Researcher: What are the two sequences, and what kind of binder is this?

Modeller: The target is a STAS domain-containing protein from Enterobacterales, possibly just one domain of it. The binder is a nanobody, and residues are numbered sequentially along each chain as shown.

Target sequence: MSDQLRWELKAEQLCLIGELERETLLPLWQQRELVMERVESIDVSALERVDSGGLALLVHLRQIAIRHGRKPRFTGINDKLNSLIALYNLQKIISSSD
Starting nanobody: QVQLQESGGGLVQPGGSLRLSCAASGTSVSFFFMGWYRQAPGKERELVASIFSDGITNYAESVEGRFTISRDNVKNTLYLQMNSLKPEDTAMYYCRDIVTDSWGQGTQVTVSS

Backbone model:
């Protein structure tokens, strides 16, 4: 079985853990509004795998934070995730210290 | 499984406009993240524009300000409005469901005087 997606809220940081893929993302998607209510940063350093569906979810989480008047930061972006971001021309939307 | 069918391509003069459509059918979260790609002869497919289900868009620099991606979530149809077309926009244009990595068959756009 694949690892599942888990998440932890530590103050205003959302930490994503495990696999963020089309097969694992649905629980977070369903709770996205509640989870993102007070989040100012998203730590992706503990993600082992991300696919295009997972990347799309990250963009949505960012947009939720923006609607709440924030500009969330992404931390812990590894080389594989950077390559996926570049493949979809999302560098202006998802970057590690933007 | 997602099936995609593009339409609206054709021959147009420089400065002209075309509107591409992509009819999508299937089930699941597949319309979550969609895009238009193009491939000119001898070149790799490149992402032209993308759109998320909540309406967030992104564009390649070469088409920003000239092309507009949009979607109709009720009809599951993706659109690309192409204005101020240039000869360098000549390519086969493909619709893609980025989440499922599903592609349409393509529609040819040719811009020539």
């Amino acid at each position: 079985m694949s690892d599942q997606l888990r998440w932890e809220l530590k103050a205003e940081q959302l930490c994503l853990i495990g696999e963020l893929e089309r097969e694992t993302l649905l629980p977070l998607w369903q709770q996205r509004e509640l989870v993102m209510e007070r989040v100012e940063s998203i730590d992706v350093s503990a993600l082992e795998r991300v696919d295009s569906g997972g990347l799309a979810l990250l963009v949505h989480l960012r947009q939720i934070a923006i609607r709440h008047g924030r500009k969330p930061r992404f931390t812990g972006i590894n080389d594989k995730l950077n390559s996926l971001i570049a493949l979809y021309n999302l560098q202006k939307i998802i970057s590690s210290s933007d | 499984q997602v099936q995609l069918q593009e339409s609206g391509g054709g021959l147009v003069q420089p400065g002209g406009s075309l509107r591409l459509s992509c009819a999508a059918s299937g089930t699941s979260v597949s319309f979550f993240f969609m895009g238009w790609y193009r491939q000119a002869p001898g070149k790799e497919r490149e992402l032209v524009a993308s759109i998320f289900s909540d309406g967030i868009t992104n564009y390649a620099e070469s088409v920003e300000g000239r092309f507009t991606i949009s979607r109709d979530n009720v009809k599951n149809t993706l659109y690309l409005q192409m204005n101020s077309l240039k000869p360098e926009d000549t390519a086969m244009y493909y619709c893609r469901d980025i989440v499922t990595d599903s592609w349409g068959q393509g529609t040819q756009v040719t811009v020539s005087s």

Researcher: Where on the target does the nanobody sit, and how firmly is any of this known?

Modeller: The patch is mostly helical. L25, W29, L55, A56, L57 and V59 make it greasy, S52, G53, H60, Q63 and Y88 add small or polar character, and the loop residues R22, N89, L90 and I93 line its edges. Everything here, structures and outcomes alike, comes from computer prediction; nothing has been measured. For the starting nanobody, the modelling doesn't settle on a reliable way of docking.

Researcher: Take CDR2 first. Describe the predicted binding consequence of I56L.

Modeller: Improvement. The predicted gain is plain, so L56 enters the working design. I56 has no dependable placement to compare with, but L56 rests against the target's Q63 and I93. Both side chains are greasy and equal in size, so the difference probably lies in leucine's branching, which may suit this spot better.

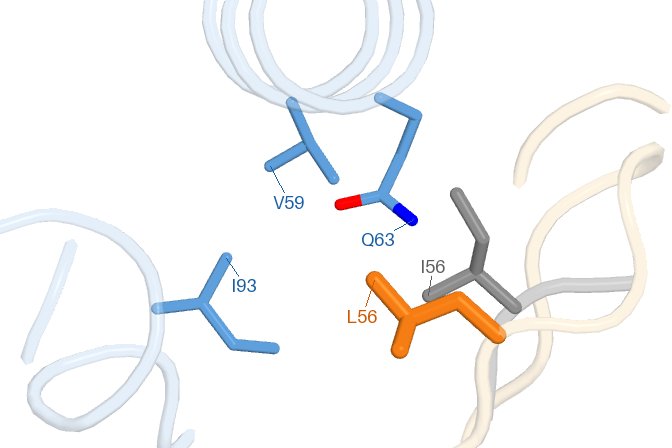
Close-up of I56L, with the old side chain in gray, the new one in orange and the target's V59, Q63 and I93 in blue. In every panel, a dashed line is a polar contact in that particular model; the text follows the consensus of the predictions, so the two can differ.

Researcher: Now CDR1. Is F32S an upgrade over the working design for predicted binding?

Modeller: No, it's a downgrade, and a large one by prediction, so F32 stays. F32 lies against the target's L25, W29 and A56. With S32 the model no longer finds a trustworthy docked arrangement. Serine is small and polar, so it likely can't replace the greasy surface that phenylalanine offers those three residues.

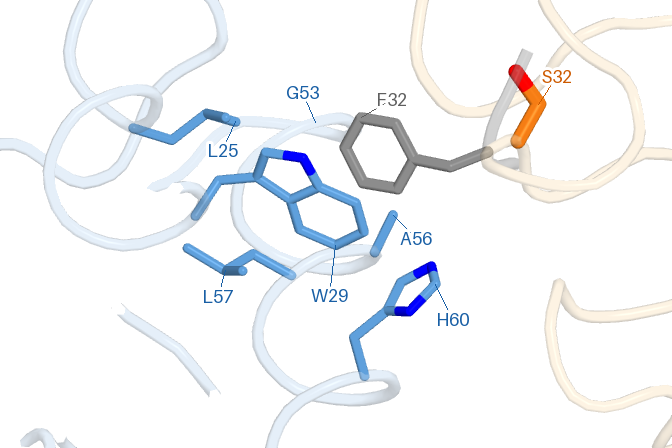
Close-up of F32S beside the target's L25, W29, G53, A56, L57 and H60.

Researcher: D101 is in CDR3. What is the net effect on predicted binding when the working design takes D101W?

Modeller: A net loss in predicted binding, plain rather than drastic, and D101 is kept. The residue itself hardly changes its role: both D101 and W101 only graze the target's R22. The visible losses are elsewhere, where F32 leaves the target's L25 and R96 gives up its hydrogen bond to the target's Y88. Removing a negative charge near the positive R22 may also hurt, though the contacts don't prove it.

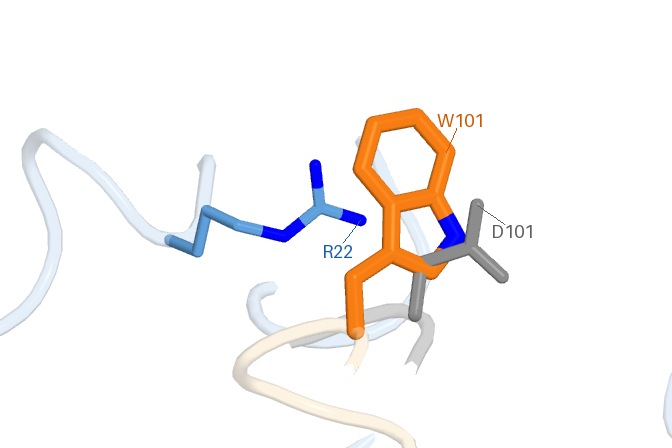
Close-up of D101W near the target's R22.

Researcher: Also in CDR3, true or false: the R96W variant would outperform the working design in predicted binding?

Modeller: False, it's expected to underperform, by a plain margin. The working design keeps R96, which hydrogen-bonds to the target's Y88. The W96 variant has no docking pose reliable enough to read contacts from. The likely cost is a charged, strongly polar side chain exchanged for a bulky, mostly greasy one.

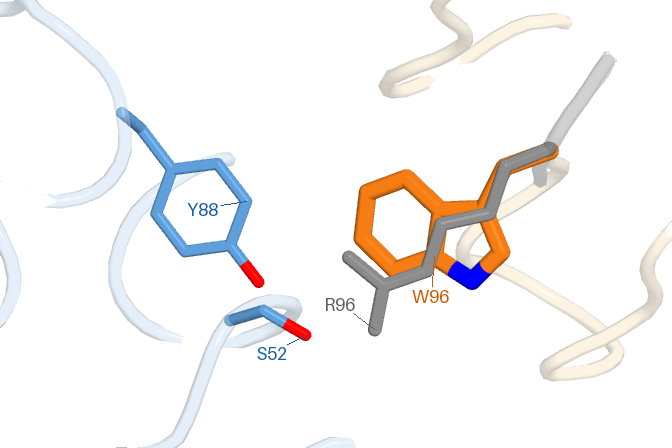
Close-up of R96W, laid onto the earlier design's pose, with the target's S52 and Y88.

Researcher: Back in CDR2, what does F52I do to predicted binding?

Modeller: Decline. It's a plain predicted loss, and F52 remains. F52 covers the target's A56, V59, H60 and L90, while I52 reaches only V59. The nanobody also shifts in its modelled position, and F32 loses the target's L25. Isoleucine is greasy too, but smaller and not aromatic, so it probably covers too little of the patch.

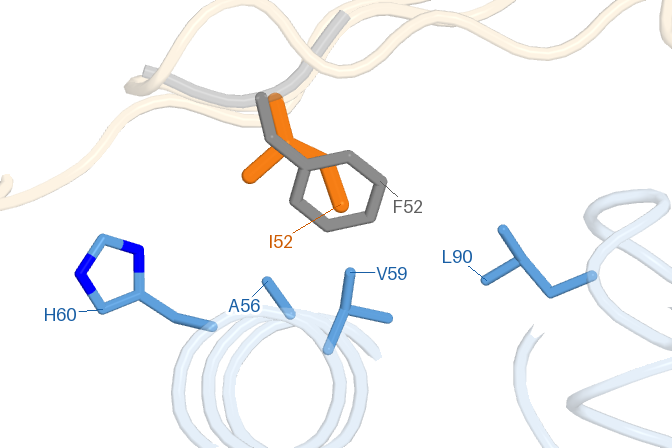
Close-up of F52I among the target's A56, V59, H60 and L90.

Researcher: In CDR1, is F33W an upgrade over the working design?

Modeller: Yes, it's an upgrade, and the predicted gain is large. W33 joins L56 in the working design. F33 touches the target's A56 and Y88; W33 keeps both and adds S52, L55 and L90. The larger aromatic surface is the likely reason. The gain comes even though R96 loses its hydrogen bond to the target's Y88, so that bond isn't essential to every improvement.

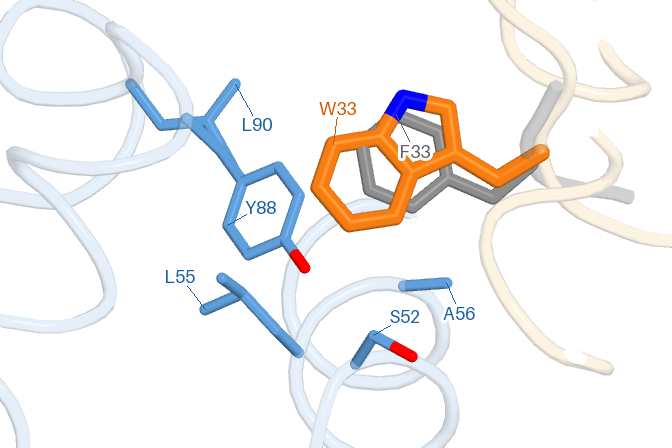
Close-up of F33W with the target's S52, L55, A56, Y88 and L90.

Researcher: N58D, in CDR2, is a small change in size. What is its net effect on predicted binding?

Modeller: A net loss in predicted binding, and a large one, so N58 stays. The N58 side chain hydrogen-bonds to the target's backbone at Y88 and N89 and also lies against N89. D58 leaves the model without a dependable docked pose. Since the two side chains are nearly the same size, the added negative charge is the likely culprit.

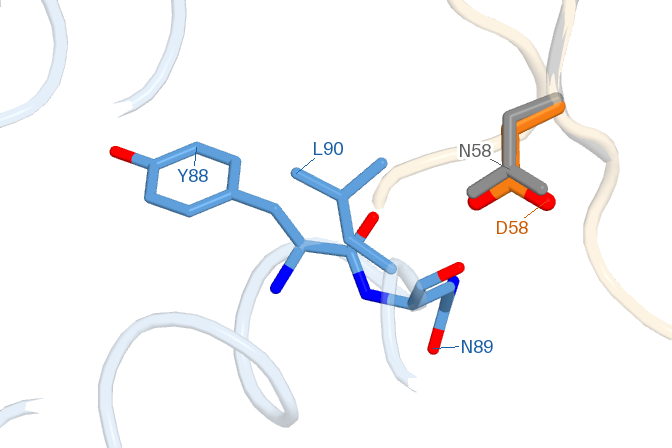
Close-up of N58D, laid onto the earlier design's pose, with the target's Y88, N89 and L90.

Researcher: True or false: with W33 now in place, F52D would outperform the working design in predicted binding?

Modeller: False, it's predicted to fall far short, and F52 is retained. In this design F52 packs against the target's A56, V59 and L90. With D52, no reliable pose remains. A charged side chain is a poor match for that mostly greasy surface, which probably explains the loss.

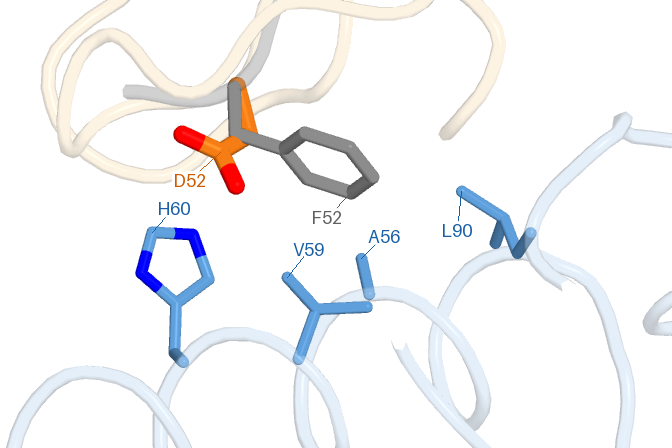
Close-up of F52D, laid onto the earlier design's pose, with the target's A56, V59, H60 and L90.

Researcher: Position 33 again, this time W33L. A verdict on the predicted consequence?

Modeller: Decline, and a steep one in the predictions. W33 stays. Its contacts with the target's S52, L55, A56, Y88 and L90 can't be traced in the L33 variant, because the model has no confident placement for it. Leucine is greasy but smaller and not aromatic, so greasiness alone doesn't seem to be enough here.

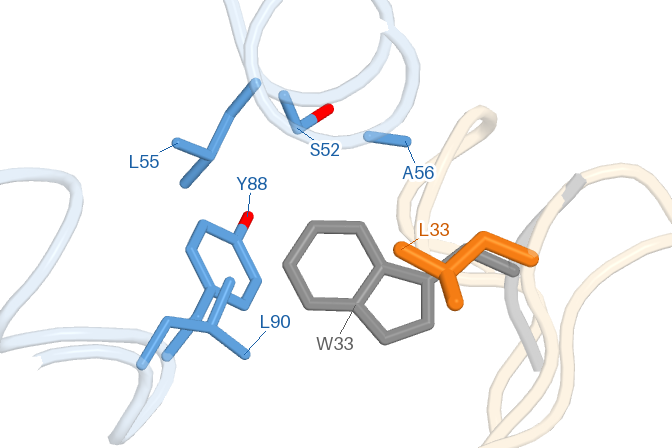
Close-up of W33L beside the target's S52, L55, A56, Y88 and L90.

Researcher: Tyrosine at least keeps a ring. Is W33Y an upgrade over the working design?

Modeller: No, it's a downgrade, again a large one by prediction, and W33 is kept. Y33 holds on to the target's A56 and Y88 but loses S52, L55 and L90. R96 regains its hydrogen bond to the target's Y88, while S53 loses its own to H60. The smaller ring likely covers too little, and the recovered R96 bond doesn't make up the difference.

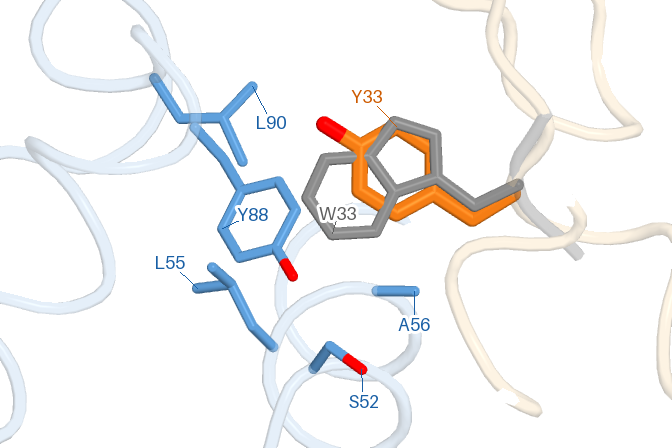
Close-up of W33Y with the target's S52, L55, A56, Y88 and L90.

Researcher: In CDR3, what is the net effect on predicted binding of V99Q?

Modeller: A net loss in predicted binding, and a large one. V99 stays. The backbone of residue 99 hydrogen-bonds to the target's R22 with either side chain. What disappears is V99's packing on the target's G53, along with the backbone hydrogen bond from the neighbouring I98 to S52. Glutamine is longer and polar, so it probably fits less well against G53.

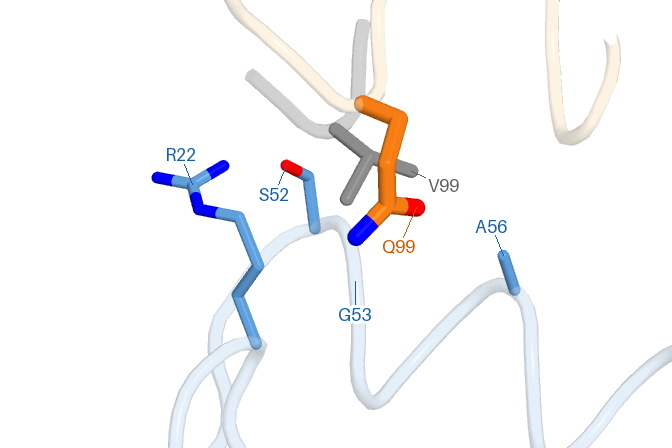
Close-up of V99Q near the target's R22, S52, G53 and A56.

Researcher: Position 32 once more. True or false: F32Y would outperform the working design in predicted binding?

Modeller: True, it's predicted to outperform it, by a plain margin, so Y32 is carried forward with W33 and L56. The surprise is that residue 32 itself does less: F32 packs on the target's W29, while Y32 only brushes H60. Its neighbour F31 now packs on L25, W29 and A56. Tyrosine is more polar than phenylalanine, so it may be better suited to the edge of the contact, leaving the greasy surface to F31.

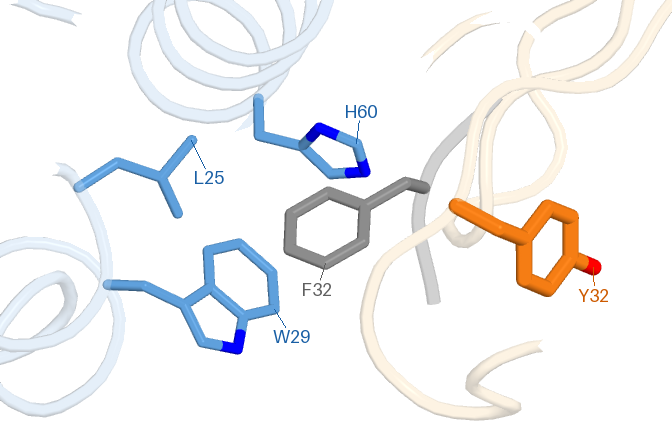
Close-up of F32Y with the target's L25, W29 and H60.

Researcher: And F52T in CDR2:, the predicted consequence?

Modeller: Decline, by a wide predicted margin, and F52 stays. F52 now packs on the target's A56, V59, H60 and L90, and T52 yields no pose worth reading. Threonine is small and partly polar, so it likely can't fill the space of a phenylalanine.

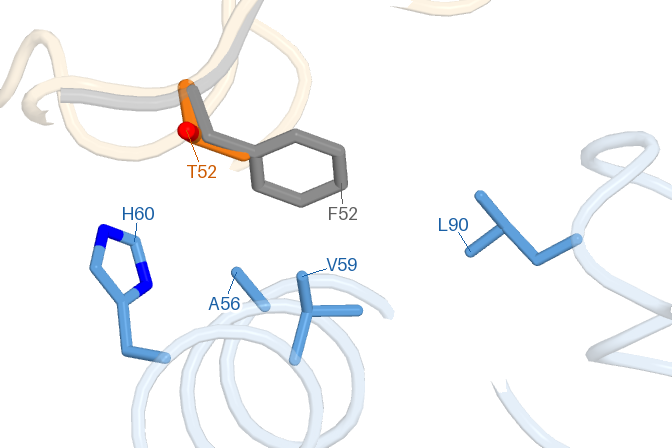
Close-up of F52T, laid onto the earlier design's pose, with the target's A56, V59, H60 and L90.

Researcher: What about reversing the change at position 56? Is L56I an upgrade now that the surroundings differ?

Modeller: No, it's a downgrade, plain in the predictions, so L56 is kept. I56 still touches the target's Q63 but loses I93, and F52 no longer packs on H60. Size and greasiness are matched, so side-chain shape is again the likely difference. Leucine is favored over isoleucine here in both settings.

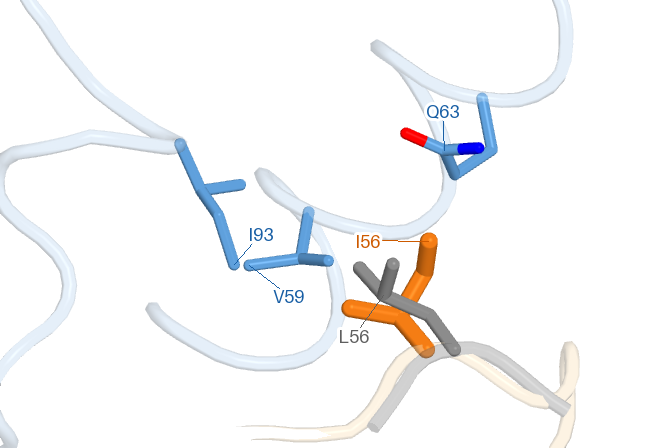
Close-up of L56I with the target's V59, Q63 and I93.

Researcher: Next to F52 sits S53. What is the net effect of S53G on predicted binding?

Modeller: A net loss in predicted binding, and a large one, so S53 remains. S53 hydrogen-bonds to the target's H60; G53 merely grazes it, having no side chain to make that bond. There are gains: F31 reaches the target's G53, D54 hydrogen-bonds to Q63, and N58 packs on N89. But F52 and D54 both leave H60, and V99 leaves the target's G53. On balance, the new contacts don't compensate.

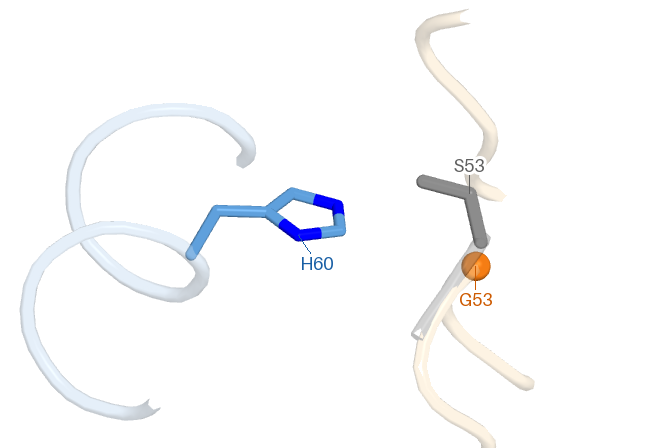
Close-up of S53G beside the target's H60.

Researcher: Then the opposite extreme. True or false: S53F would outperform the working design in predicted binding?

Modeller: False, it's predicted to underperform badly, and S53 is kept. F53 loses the hydrogen bond to the target's H60 and only skims W29. F31 drops its packing on L25 and H60, and R96 loses its bond to Y88. Phenylalanine can't form the side-chain hydrogen bond that serine makes, and its bulk may also disturb the neighbours.

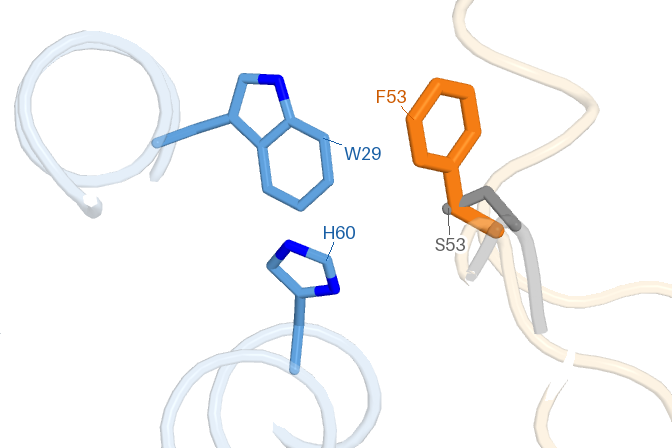
Close-up of S53F with the target's W29 and H60.

Researcher: One more look at R96. Give me a verdict on the predicted consequence of R96D.

Modeller: Decline, and a large one by prediction. R96 stays. In the working design it hydrogen-bonds to the target's Y88, whereas D96 has no steady contact with the target. F31 also loses L57, F52 loses H60, and D54 loses Q63. Swapping a long positive side chain for a short negative one is the likely cause.

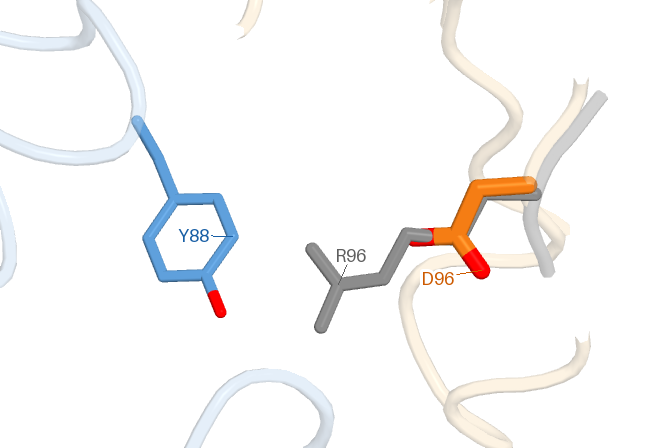
Close-up of R96D near the target's Y88.

Researcher: So which design comes out on top?

Modeller: The one carrying I56L/F33W/F32Y. It's predicted to bind far better than the starting nanobody, and its modelled interface is confident.

Final nanobody: QVQLQESGGGLVQPGGSLRLSCAASGTSVSFYWMGWYRQAPGKERELVASIFSDGLTNYAESVEGRFTISRDNVKNTLYLQMNSLKPEDTAMYYCRDIVTDSWGQGTQVTVSS

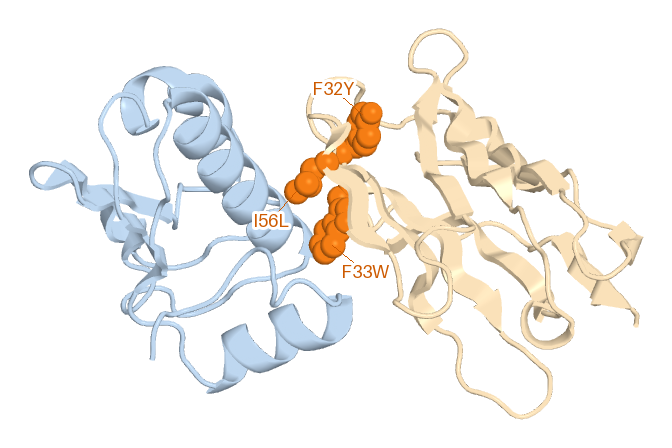
The whole final complex, target in pale blue and nanobody in pale orange, with the side chains that differ from the start shown as orange spheres.

Researcher: What does this target want from a binder, then?

Modeller: The predictions favor broad aromatic side chains over the greasy helical patch. Position 33 is the clearest case: tryptophan spans the target's S52, L55, A56, Y88 and L90, and phenylalanine, tyrosine and leucine all fare worse. Position 52 wants phenylalanine over A56, V59, H60 and L90; isoleucine, threonine and aspartate all lose ground. F31 covers L25, W29, A56, L57 and H60 in the final model, but no substitution tests it directly.

Researcher: And the positions around them?

Modeller: Position 32 favors an aromatic residue, tyrosine over phenylalanine, and serine does badly. Position 56 favors leucine, against Q63 and I93. Polar side chains matter where they meet polar partners: S53 with H60, N58 with the target's backbone at N89, and R96 with Y88. Neither glycine nor phenylalanine replaces S53, aspartate fails to replace N58, and neither tryptophan nor aspartate replaces R96. Still, the R96 bond can't carry the interface alone, as W33Y shows. In CDR3, V99 is favored over glutamine beside G53, and D101 over tryptophan near R22, though the reason at 101 is less certain.

Researcher: What should a designer avoid?

Modeller: The predictions argue against negative charge at 52, 58 and 96, against shrinking the aromatic side chains at 33 and 52, and against trading S53's hydrogen bond for bulk or for nothing. They also suggest looking beyond the mutated residue, since several of these changes come with contacts shifting elsewhere. Whether the final nanobody truly binds remains unknown until someone tests it.